Scientist: What surface does this antibody Fv cover on the DUF2249 domain-containing protein from Campylobacter?

The target sequence is: MDFFTDWQEFDAAGATVKFYKKSQGGVEYIGFDSRKCVPPEPMVNALVALNFVKDETKKVVMVNHKFPMGLIPKIESKFDIAREDLDGDAVKLTISLKPGAVNEGFDTDAKCHG

The starting design is: VH: EVQLVQSGAEVKKPGASVKVSCKASGYTFTDYIIHWVRQAPGQGLEWIGGIVPSNGATKYRRKFQGRVTMTADTSTSTVYMELSSLRSEDTAVYYCTRFNEELIGQLLDYWGQGTLVTVSS VL: DVQVTQSPSSLSASVGDRVTITCRSSQSLLMLLGINEFSWYLHKPGKAPQLLIYGASSRASGVPDRFSGSGSGTDFTLTISSLQPEDFATYYCLQSLALPLTFGQGTKVEIK

This is the structural model for those sequences.
């Protein structure tokens, strides 16, 4: 299933997959599909995506081969996660910043300085 | 008790291929990721690649891309690593290891006993 | 790729000595909630590597308390408070934040 048909593709620094964006109802959605990734890649991609989410005007859509048990407990104090179960163990997550929470960001720079 | 049991030692000539097996037991095979790591004589540990057993997704270190293939057989709880076009510098002990992403701090918690692959002319 | 630099490459010590091994990562390994994607392993000839420390500072089950890990972000330390004869081994650190997974070069600990 293609979840990002008609979304705009873009490259995000540090990501291991193509990212997609679409605006609807005053919200910009940033999407990516990690179903073909090998952990720890899905967490890296999620953190790259979540660095865009600074208020209620942006949300992340993550498609993954299973519920990401390593990621979700780390972010759920600041983010709301809406889960849709897909075929097999796969999931689609919509991740948004909790009202009143502050997202200070994550260091996702994999490049060496020098 | 979690166990990863690997196939036995192999001796190969340059240009041949080798296929190493890693049979998992003591846990739900499809819940965890398997990575492969090798150690050449006098060298440190080097990551080769990894596989998601539940859907067969793979990623390989760039230097092995095109020469390595990893597969999983969920009916036997076994992963395989095949390395082709062998060279003398591929002589190493090859380990399978389980990647645990559900604990605080991701880690390689269980390791196979290792498989010595010797490549000599 | 994330580079991990380990030092020293080897050391000799007597039983009872305090031993310190360091690793430095080319980028921060600190995740949300103060979790570092960093671990330490012991490797003896003819044996599989063995997990010692994960999350920079948490001891794996069955690991003696003379082994401790410290550090955060880019700089990490493994300490053996009182070296025992069975601690002769090569020690490796690992970053587990990103692919490729990368190990430090190893520290061979030799007992006099």
């Amino acid at each position: 299933m293609d979840f990002f048909t008609d979304w705009q593709e873009f490259d995000a620094a540090g990501a291991t997959v193509k990212f997609y964006k679409k605006s609807q109802g005053g919200v910009e959605y940033i999407g990516f599909d990690s179903r073909k990734c090998v952990p720890p890649e899905p967490m890296v991609n999620a953190l790259v995506a979540l660095n865009f989410v600074k208020d209620e005007t942006k949300k992340v859509v993550m498609v993954n081969h299973k519920f990401p048990m390593g990621l979700i407990p780390k972010i759920e104090s600041k983010f709301d996660i809406a889960r849709e179960d897909l075929d097999g163990d796969a999931v689609k997550l919509t991740i948004s910043l909790k009202p009143g929470a502050v997202n200070e960001g994550f260091d996702t720079d994999a490049k060496c300085h020098g | 008790e979690v166990q990863l049991v690997q196939s036995g030692a192999e001796v190969k000539k340059p240009g041949a291929s080798v296929k190493v097996s890693c049979k998992a037991s003591g846990y739900t095979f499809t819940d965890y990721i398997i990575h492969w790591v090798r150690q050449a004589p006098g060298q440190g540990l080097e990551w080769i690649g990894g596989i998601v057993p539940s859907n067969g997704a793979t990623k390989y270190r760039r230097k092995f891309q095109g020469r390595v293939t990893m597969t999983a057989d969920t009916s036997t709880s076994t992963v395989y690593m095949e390395l082709s076009s062998l060279r003398s510098e591929d002589t190493a002990v090859y380990y399978c290891t389980r990647f645990n992403e559900e604990l605080i701090g991701q880690l390689l918690d269980y390791w196979g006993q290792g498989t010595l692959v010797t490549v000599s002319s | 790729d994330v580079q991990v630099t380990q030092s020293p490459s080897s050391l000799s010590a007597s039983v009872g000595d305090r031993v310190t091994i360091t690793c430095r990562s080319s980028q921060s390994l600190l995740m949300l909630l103060g979790i570092n994607e960093f671990s330490w392993y012991l490797h003896k000839p003819g044996k599989a590597p063995q997990l010692l420390i994960y999350g920079a500072s948490s001891r794996a089950s069955g690991v003696p308390d003379r082994f401790s890990g410290s550090g955060s972000g880019t700089d990490f330390t493994l300490t053996i408070s009182s070296l025992q004869p069975e601690d002769f081994a090569t020690y490796y650190c690992l970053q587990s934040l990103a692919l490729p997974l990368t190990f430090g070069q190893g520290t061979k600990v030799e007992i006099k």

Colleague: It covers a loop running from Arg35 to Pro40, and a neighbouring helical surface bearing Glu41, Met43, Leu47 and Lys74. The heavy chain and CDR-L3 surround the loop, while CDR-L1 lies against the helices. Numbering is sequential along each chain, and I call antibody residues heavy or light; all others are the target's. Every structure and outcome here comes from computer prediction, with nothing measured at the bench.

Scientist: What happens with glutamate in place of heavy Ile104, in CDR-H3?

Colleague: That change is expected to help. Neither isoleucine nor glutamate keeps a steady hold on the target, so the contacts don't explain the gain. A charged side chain may suit this part of the loop better than a greasy one, but that is a guess. This mutant becomes the best design so far.

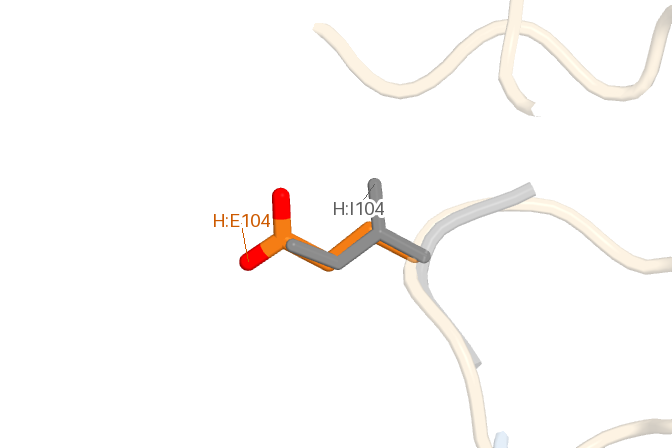
Glutamate (new, orange) in place of heavy Ile104 (old, gray), with no target residue near enough to appear in the blue used for the target in close-ups. Dashes in these pictures mark polar contacts in a single prediction; the text follows the consensus of the predictions, so the two can differ.

Scientist: Building on that, what about tyrosine in place of heavy Phe99, in the same loop?

Colleague: It is predicted to be harmful. Either ring rests against the target's Pro39 and Pro40, but in the mutant, light Met31 loses its contact with Lys74. Tyrosine adds only a hydroxyl, and I infer that the extra length or polarity is awkward beside two nonpolar proline rings. Phenylalanine stays.

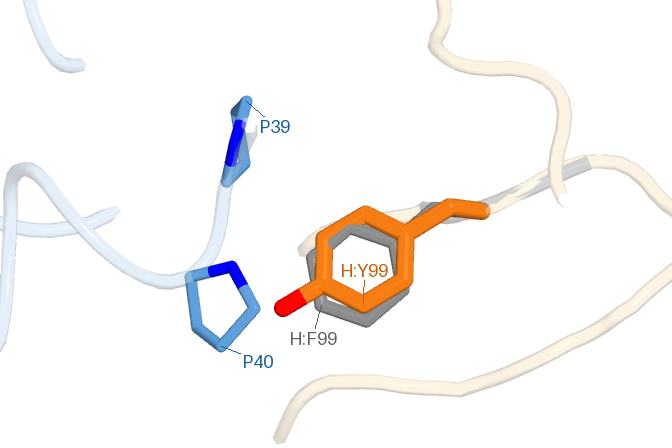
Tyrosine in place of heavy Phe99, with the target's Pro39 and Pro40.

Scientist: And phenylalanine in place of light Glu37, in CDR-L1?

Colleague: The prediction is that it is harmless, though no help. The glutamate forms a salt bridge with Lys74 in the starting design, but only grazes Met43 in the best design so far. Phenylalanine lies against Met43 and Leu47, and the antibody shifts on the target. Heavy Glu102 gains a backbone hydrogen bond to Lys74, while light Gln27 lets go of Ala110 and light Met31 leaves Lys74. The gains and losses may cancel, and the change is not kept.

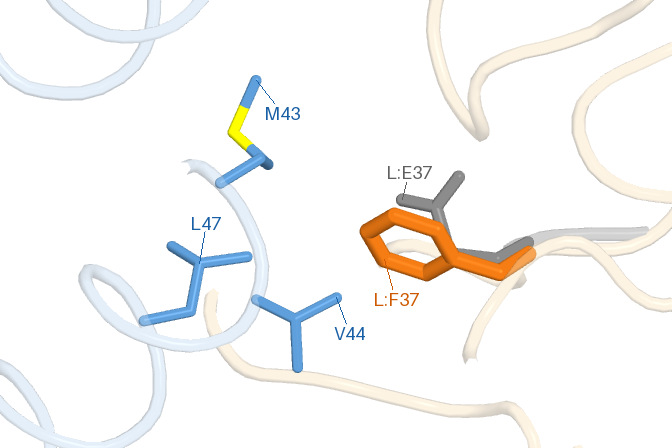
Phenylalanine in place of light Glu37, with the old binder laid onto the new pose beside the target's Met43, Val44 and Leu47.

Scientist: How does lysine in place of heavy Asn55, in CDR-H2, fare?

Colleague: It is expected to hurt badly. Asparagine makes a hydrogen bond to the backbone of Arg35, whereas lysine gives that up and leans on His65. Light Gln27 also loses Ala110, and light Met31 loses Lys74. A short amide probably has the reach and geometry to meet the target's backbone, which a long, flexible, charged side chain would struggle to copy. Asparagine remains.

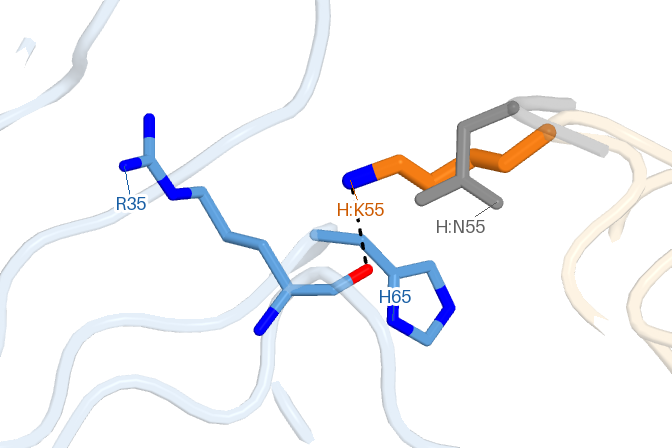
Lysine in place of heavy Asn55, with the target's Arg35 and His65.

Scientist: What about tyrosine in place of heavy Val52, also in CDR-H2?

Colleague: That is predicted to be very harmful. Valine nestles against Val38 and His65. The mutant cannot be placed on the target with confidence, so there are no reliable new contacts to describe. A large aromatic ring may simply not fit where the compact valine sits, and valine is retained.

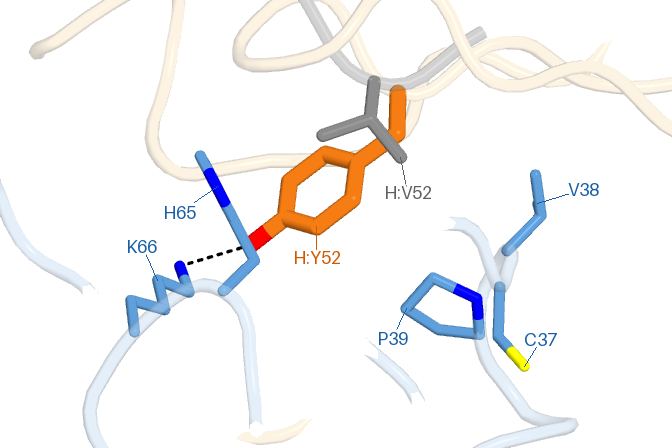
Tyrosine in place of heavy Val52, with target residues including Val38, Pro39 and His65.

Scientist: Suppose there is leucine in place of heavy Ile33, in CDR-H1.

Colleague: Leucine is expected to hurt. It touches Pro39 as isoleucine does, yet heavy His35 loses its hydrogen bond to that proline's backbone. Light Leu101 also comes away from Pro40, and light Met31 from Lys74. The two side chains are the same size, so shape is the likely cause: leucine branches farther from the backbone and may nudge the target loop out of position. The change is dropped.

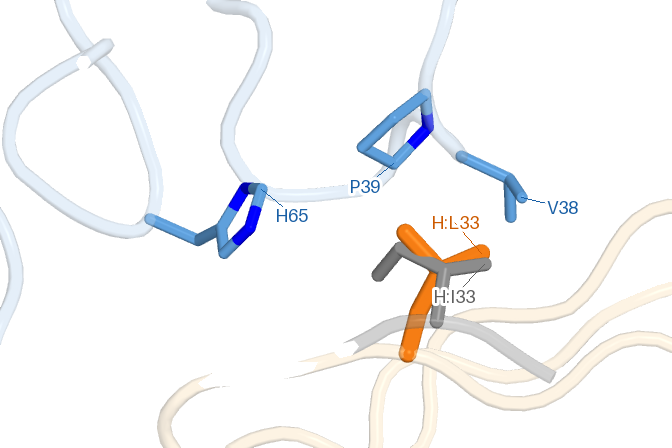
Leucine in place of heavy Ile33, with the target's Val38, Pro39 and His65.

Scientist: What does arginine in place of heavy Ala57 do, in CDR-H2?

Colleague: This mutant is predicted to suffer greatly. Both residues contact Lys36, but with arginine the hydrogen bond from heavy His35 to Pro39 disappears, as does the hold of light Gln27 on Ala110. Arginine brings bulk and positive charge to a stretch that already carries Arg35 and Lys36, so crowding, repulsion or both could be responsible. Alanine stays.

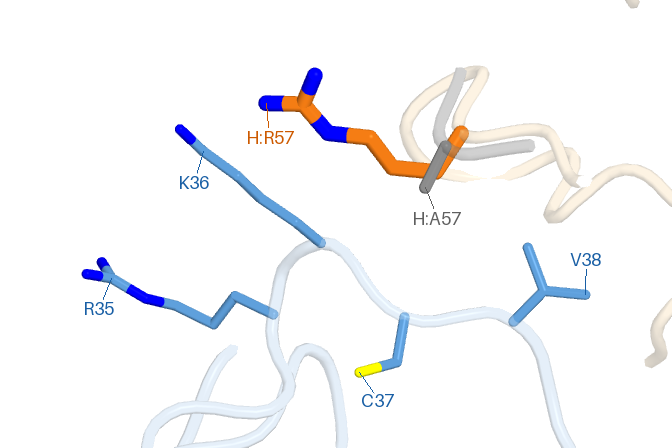
Arginine in place of heavy Ala57, with the target's Arg35, Lys36, Cys37 and Val38.

Scientist: And threonine in place of light Met31, in CDR-L1?

Colleague: It is predicted to be helpful. Methionine stretches across Met43, Leu47 and Lys74, while threonine reaches only Leu47. However, light Leu33 now meets Leu47 too, which suggests that the shorter side chain lets its neighbour settle against the helix. Light Gln27 loses Ala110 here as well, so that contact seems dispensable. Threonine joins heavy Glu104 in the best design so far.

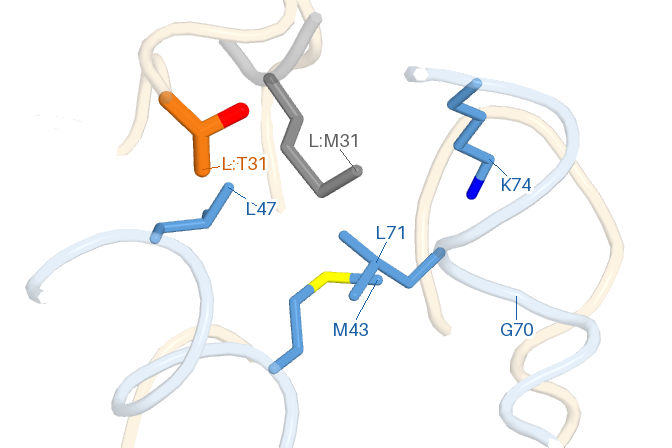
Threonine in place of light Met31, with target residues including Met43, Leu47 and Lys74.

Scientist: At that same position, what about leucine in place of light Thr31?

Colleague: Compared with threonine, it is expected to hurt. Leucine keeps Leu47 and regains Met43, but light Leu33 no longer touches Leu47. That resembles the arrangement with methionine, and supports the idea that a larger side chain here makes its own contacts at its neighbour's expense. Threonine is kept.

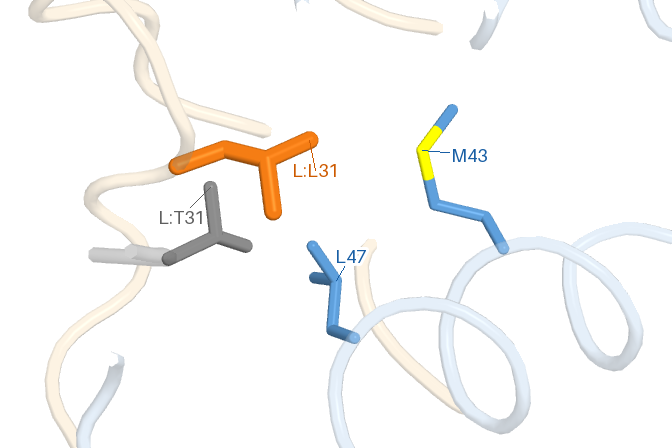
Leucine in place of light Thr31, with the target's Met43 and Leu47.

Scientist: How about aspartate in place of light Ile35, farther along CDR-L1?

Colleague: Little difference is expected. Isoleucine lies against Lys74, whereas aspartate forms a salt bridge with it, and light Leu33 picks up Leu71. Lysine has a hydrocarbon stem and a charged tip, so it can partner either kind of residue. The cost of taking water away from the charges may offset the new attraction. Isoleucine remains.

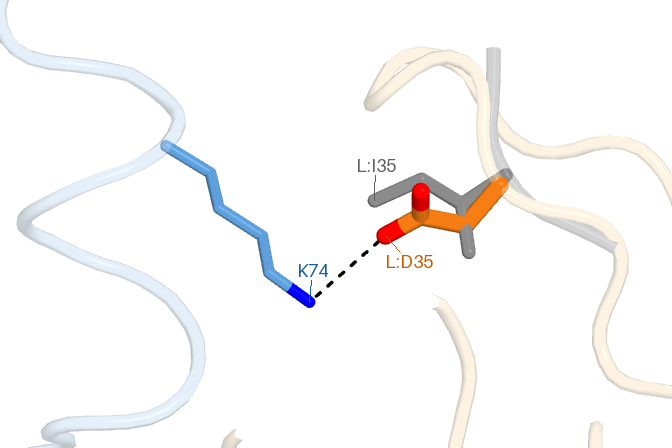
Aspartate in place of light Ile35, with the target's Lys74.

Scientist: What comes of valine in place of light Leu32, in the same loop?

Colleague: That change is predicted to be harmless, without any clear benefit. Leucine contacts Leu47 in the best design so far, and valine keeps that contact while adding Gly105 and Phe106. Either nonpolar side chain seems adequate, and touching more residues does not by itself improve a design. Valine is not carried forward.

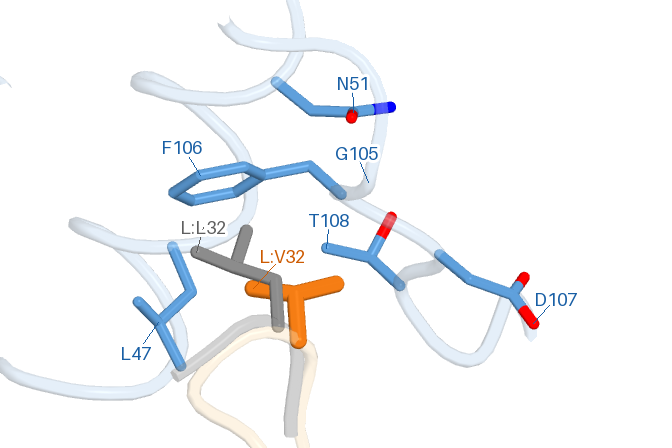
Valine in place of light Leu32, with target residues including Leu47, Asn51, Gly105 and Phe106.

Scientist: And glycine in place of light Ser28, also in CDR-L1?

Colleague: It comes out as neutral in the prediction. Serine has no lasting contact with the target in the best design so far, and glycine merely brushes Thr108. Removing the side chain presumably costs little because little rests on it. Serine stays.

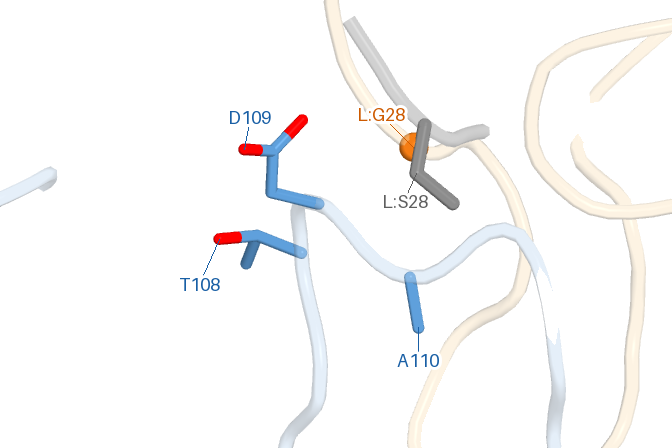
Glycine in place of light Ser28, with the target's Thr108, Asp109 and Ala110.

Scientist: What happens with glutamate in place of light Thr31?

Colleague: Glutamate is expected to hurt a great deal. Like threonine, it touches Leu47, and light Leu33 even gains a contact with Ile75, so lost contacts aren't the explanation. My inference is that a longer, charged side chain is poorly accommodated against the nonpolar Leu47. Threonine, the smallest residue tried here, holds its place.

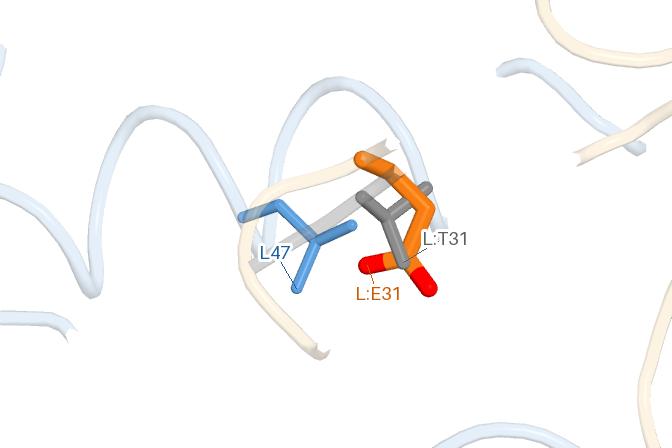
Glutamate in place of light Thr31, with the target's Leu47.

Scientist: What about alanine in place of heavy Ile33, in CDR-H1?

Colleague: Alanine is expected to help. Its lone methyl group still meets Pro39, as the larger isoleucine does. Since leucine is predicted to be harmful here, a reasonable reading is that the proline needs room, and alanine provides contact without crowding. This mutant is now the best design so far.

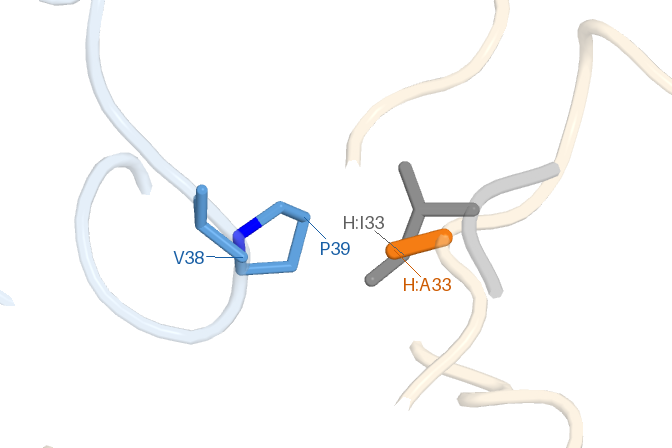
Alanine in place of heavy Ile33, with the target's Val38 and Pro39.

Scientist: And valine in place of light Gly34, in CDR-L1?

Colleague: It is predicted to neither help nor hurt. Neither residue engages the target consistently, and the loop apparently tolerates a side chain here without making use of it. Glycine is retained.

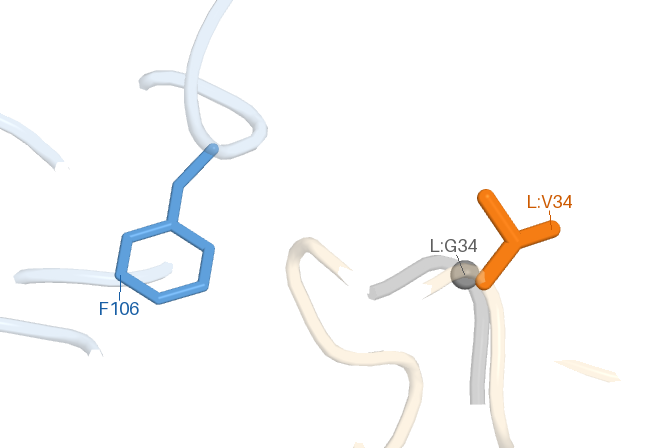
Valine in place of light Gly34, with the target's Phe106.

Scientist: Which design ranks highest overall?

Colleague: The one with glutamate in place of heavy Ile104, threonine in place of light Met31 and alanine in place of heavy Ile33. It is predicted to be far better than the starting design, and its interface is modelled with confidence.

Its sequence is: VH: EVQLVQSGAEVKKPGASVKVSCKASGYTFTDYAIHWVRQAPGQGLEWIGGIVPSNGATKYRRKFQGRVTMTADTSTSTVYMELSSLRSEDTAVYYCTRFNEELEGQLLDYWGQGTLVTVSS VL: DVQVTQSPSSLSASVGDRVTITCRSSQSLLTLLGINEFSWYLHKPGKAPQLLIYGASSRASGVPDRFSGSGSGTDFTLTISSLQPEDFATYYCLQSLALPLTFGQGTKVEIK

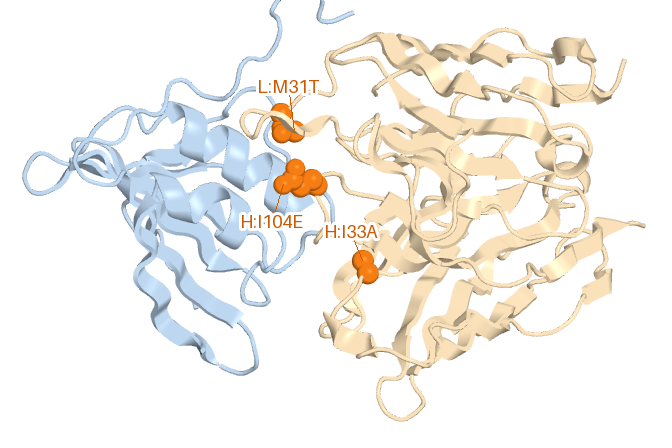
The whole final complex, with the target pale blue, the binder pale orange and the side chains that differ from the start as orange spheres.

Scientist: So what does this target want from a binder?

Colleague: The predictions favor a close, uncrowded fit around the target loop. Pro39 and Pro40 are enclosed by nonpolar side chains: the small heavy Ala33, the aromatic heavy Phe99, and light Leu99 and Leu101. Compact heavy Val52 and Ala57 meet Val38 and Lys36, respectively. Heavy His35 and Asn55 supply hydrogen bonds to the loop's backbone, and heavy Lys59 pairs with Glu41. The roles of that histidine, that lysine and the two leucines rest on modelled contacts alone, since no mutant changes them.

On the helical side, the predictions favor a small, uncharged threonine at light position 31, sharing Leu47 with light Leu33. Lys74 accepts either a nonpolar or an acidic partner at light position 35, and light positions 28, 32, 34 and 37 tolerate the changes tried. At heavy position 104, glutamate is preferred to isoleucine despite making no steady contact.

They argue against leucine at heavy position 33, tyrosine at heavy 52 or 99, long positive side chains at heavy 55 or 57, and larger residues at light 31, especially glutamate.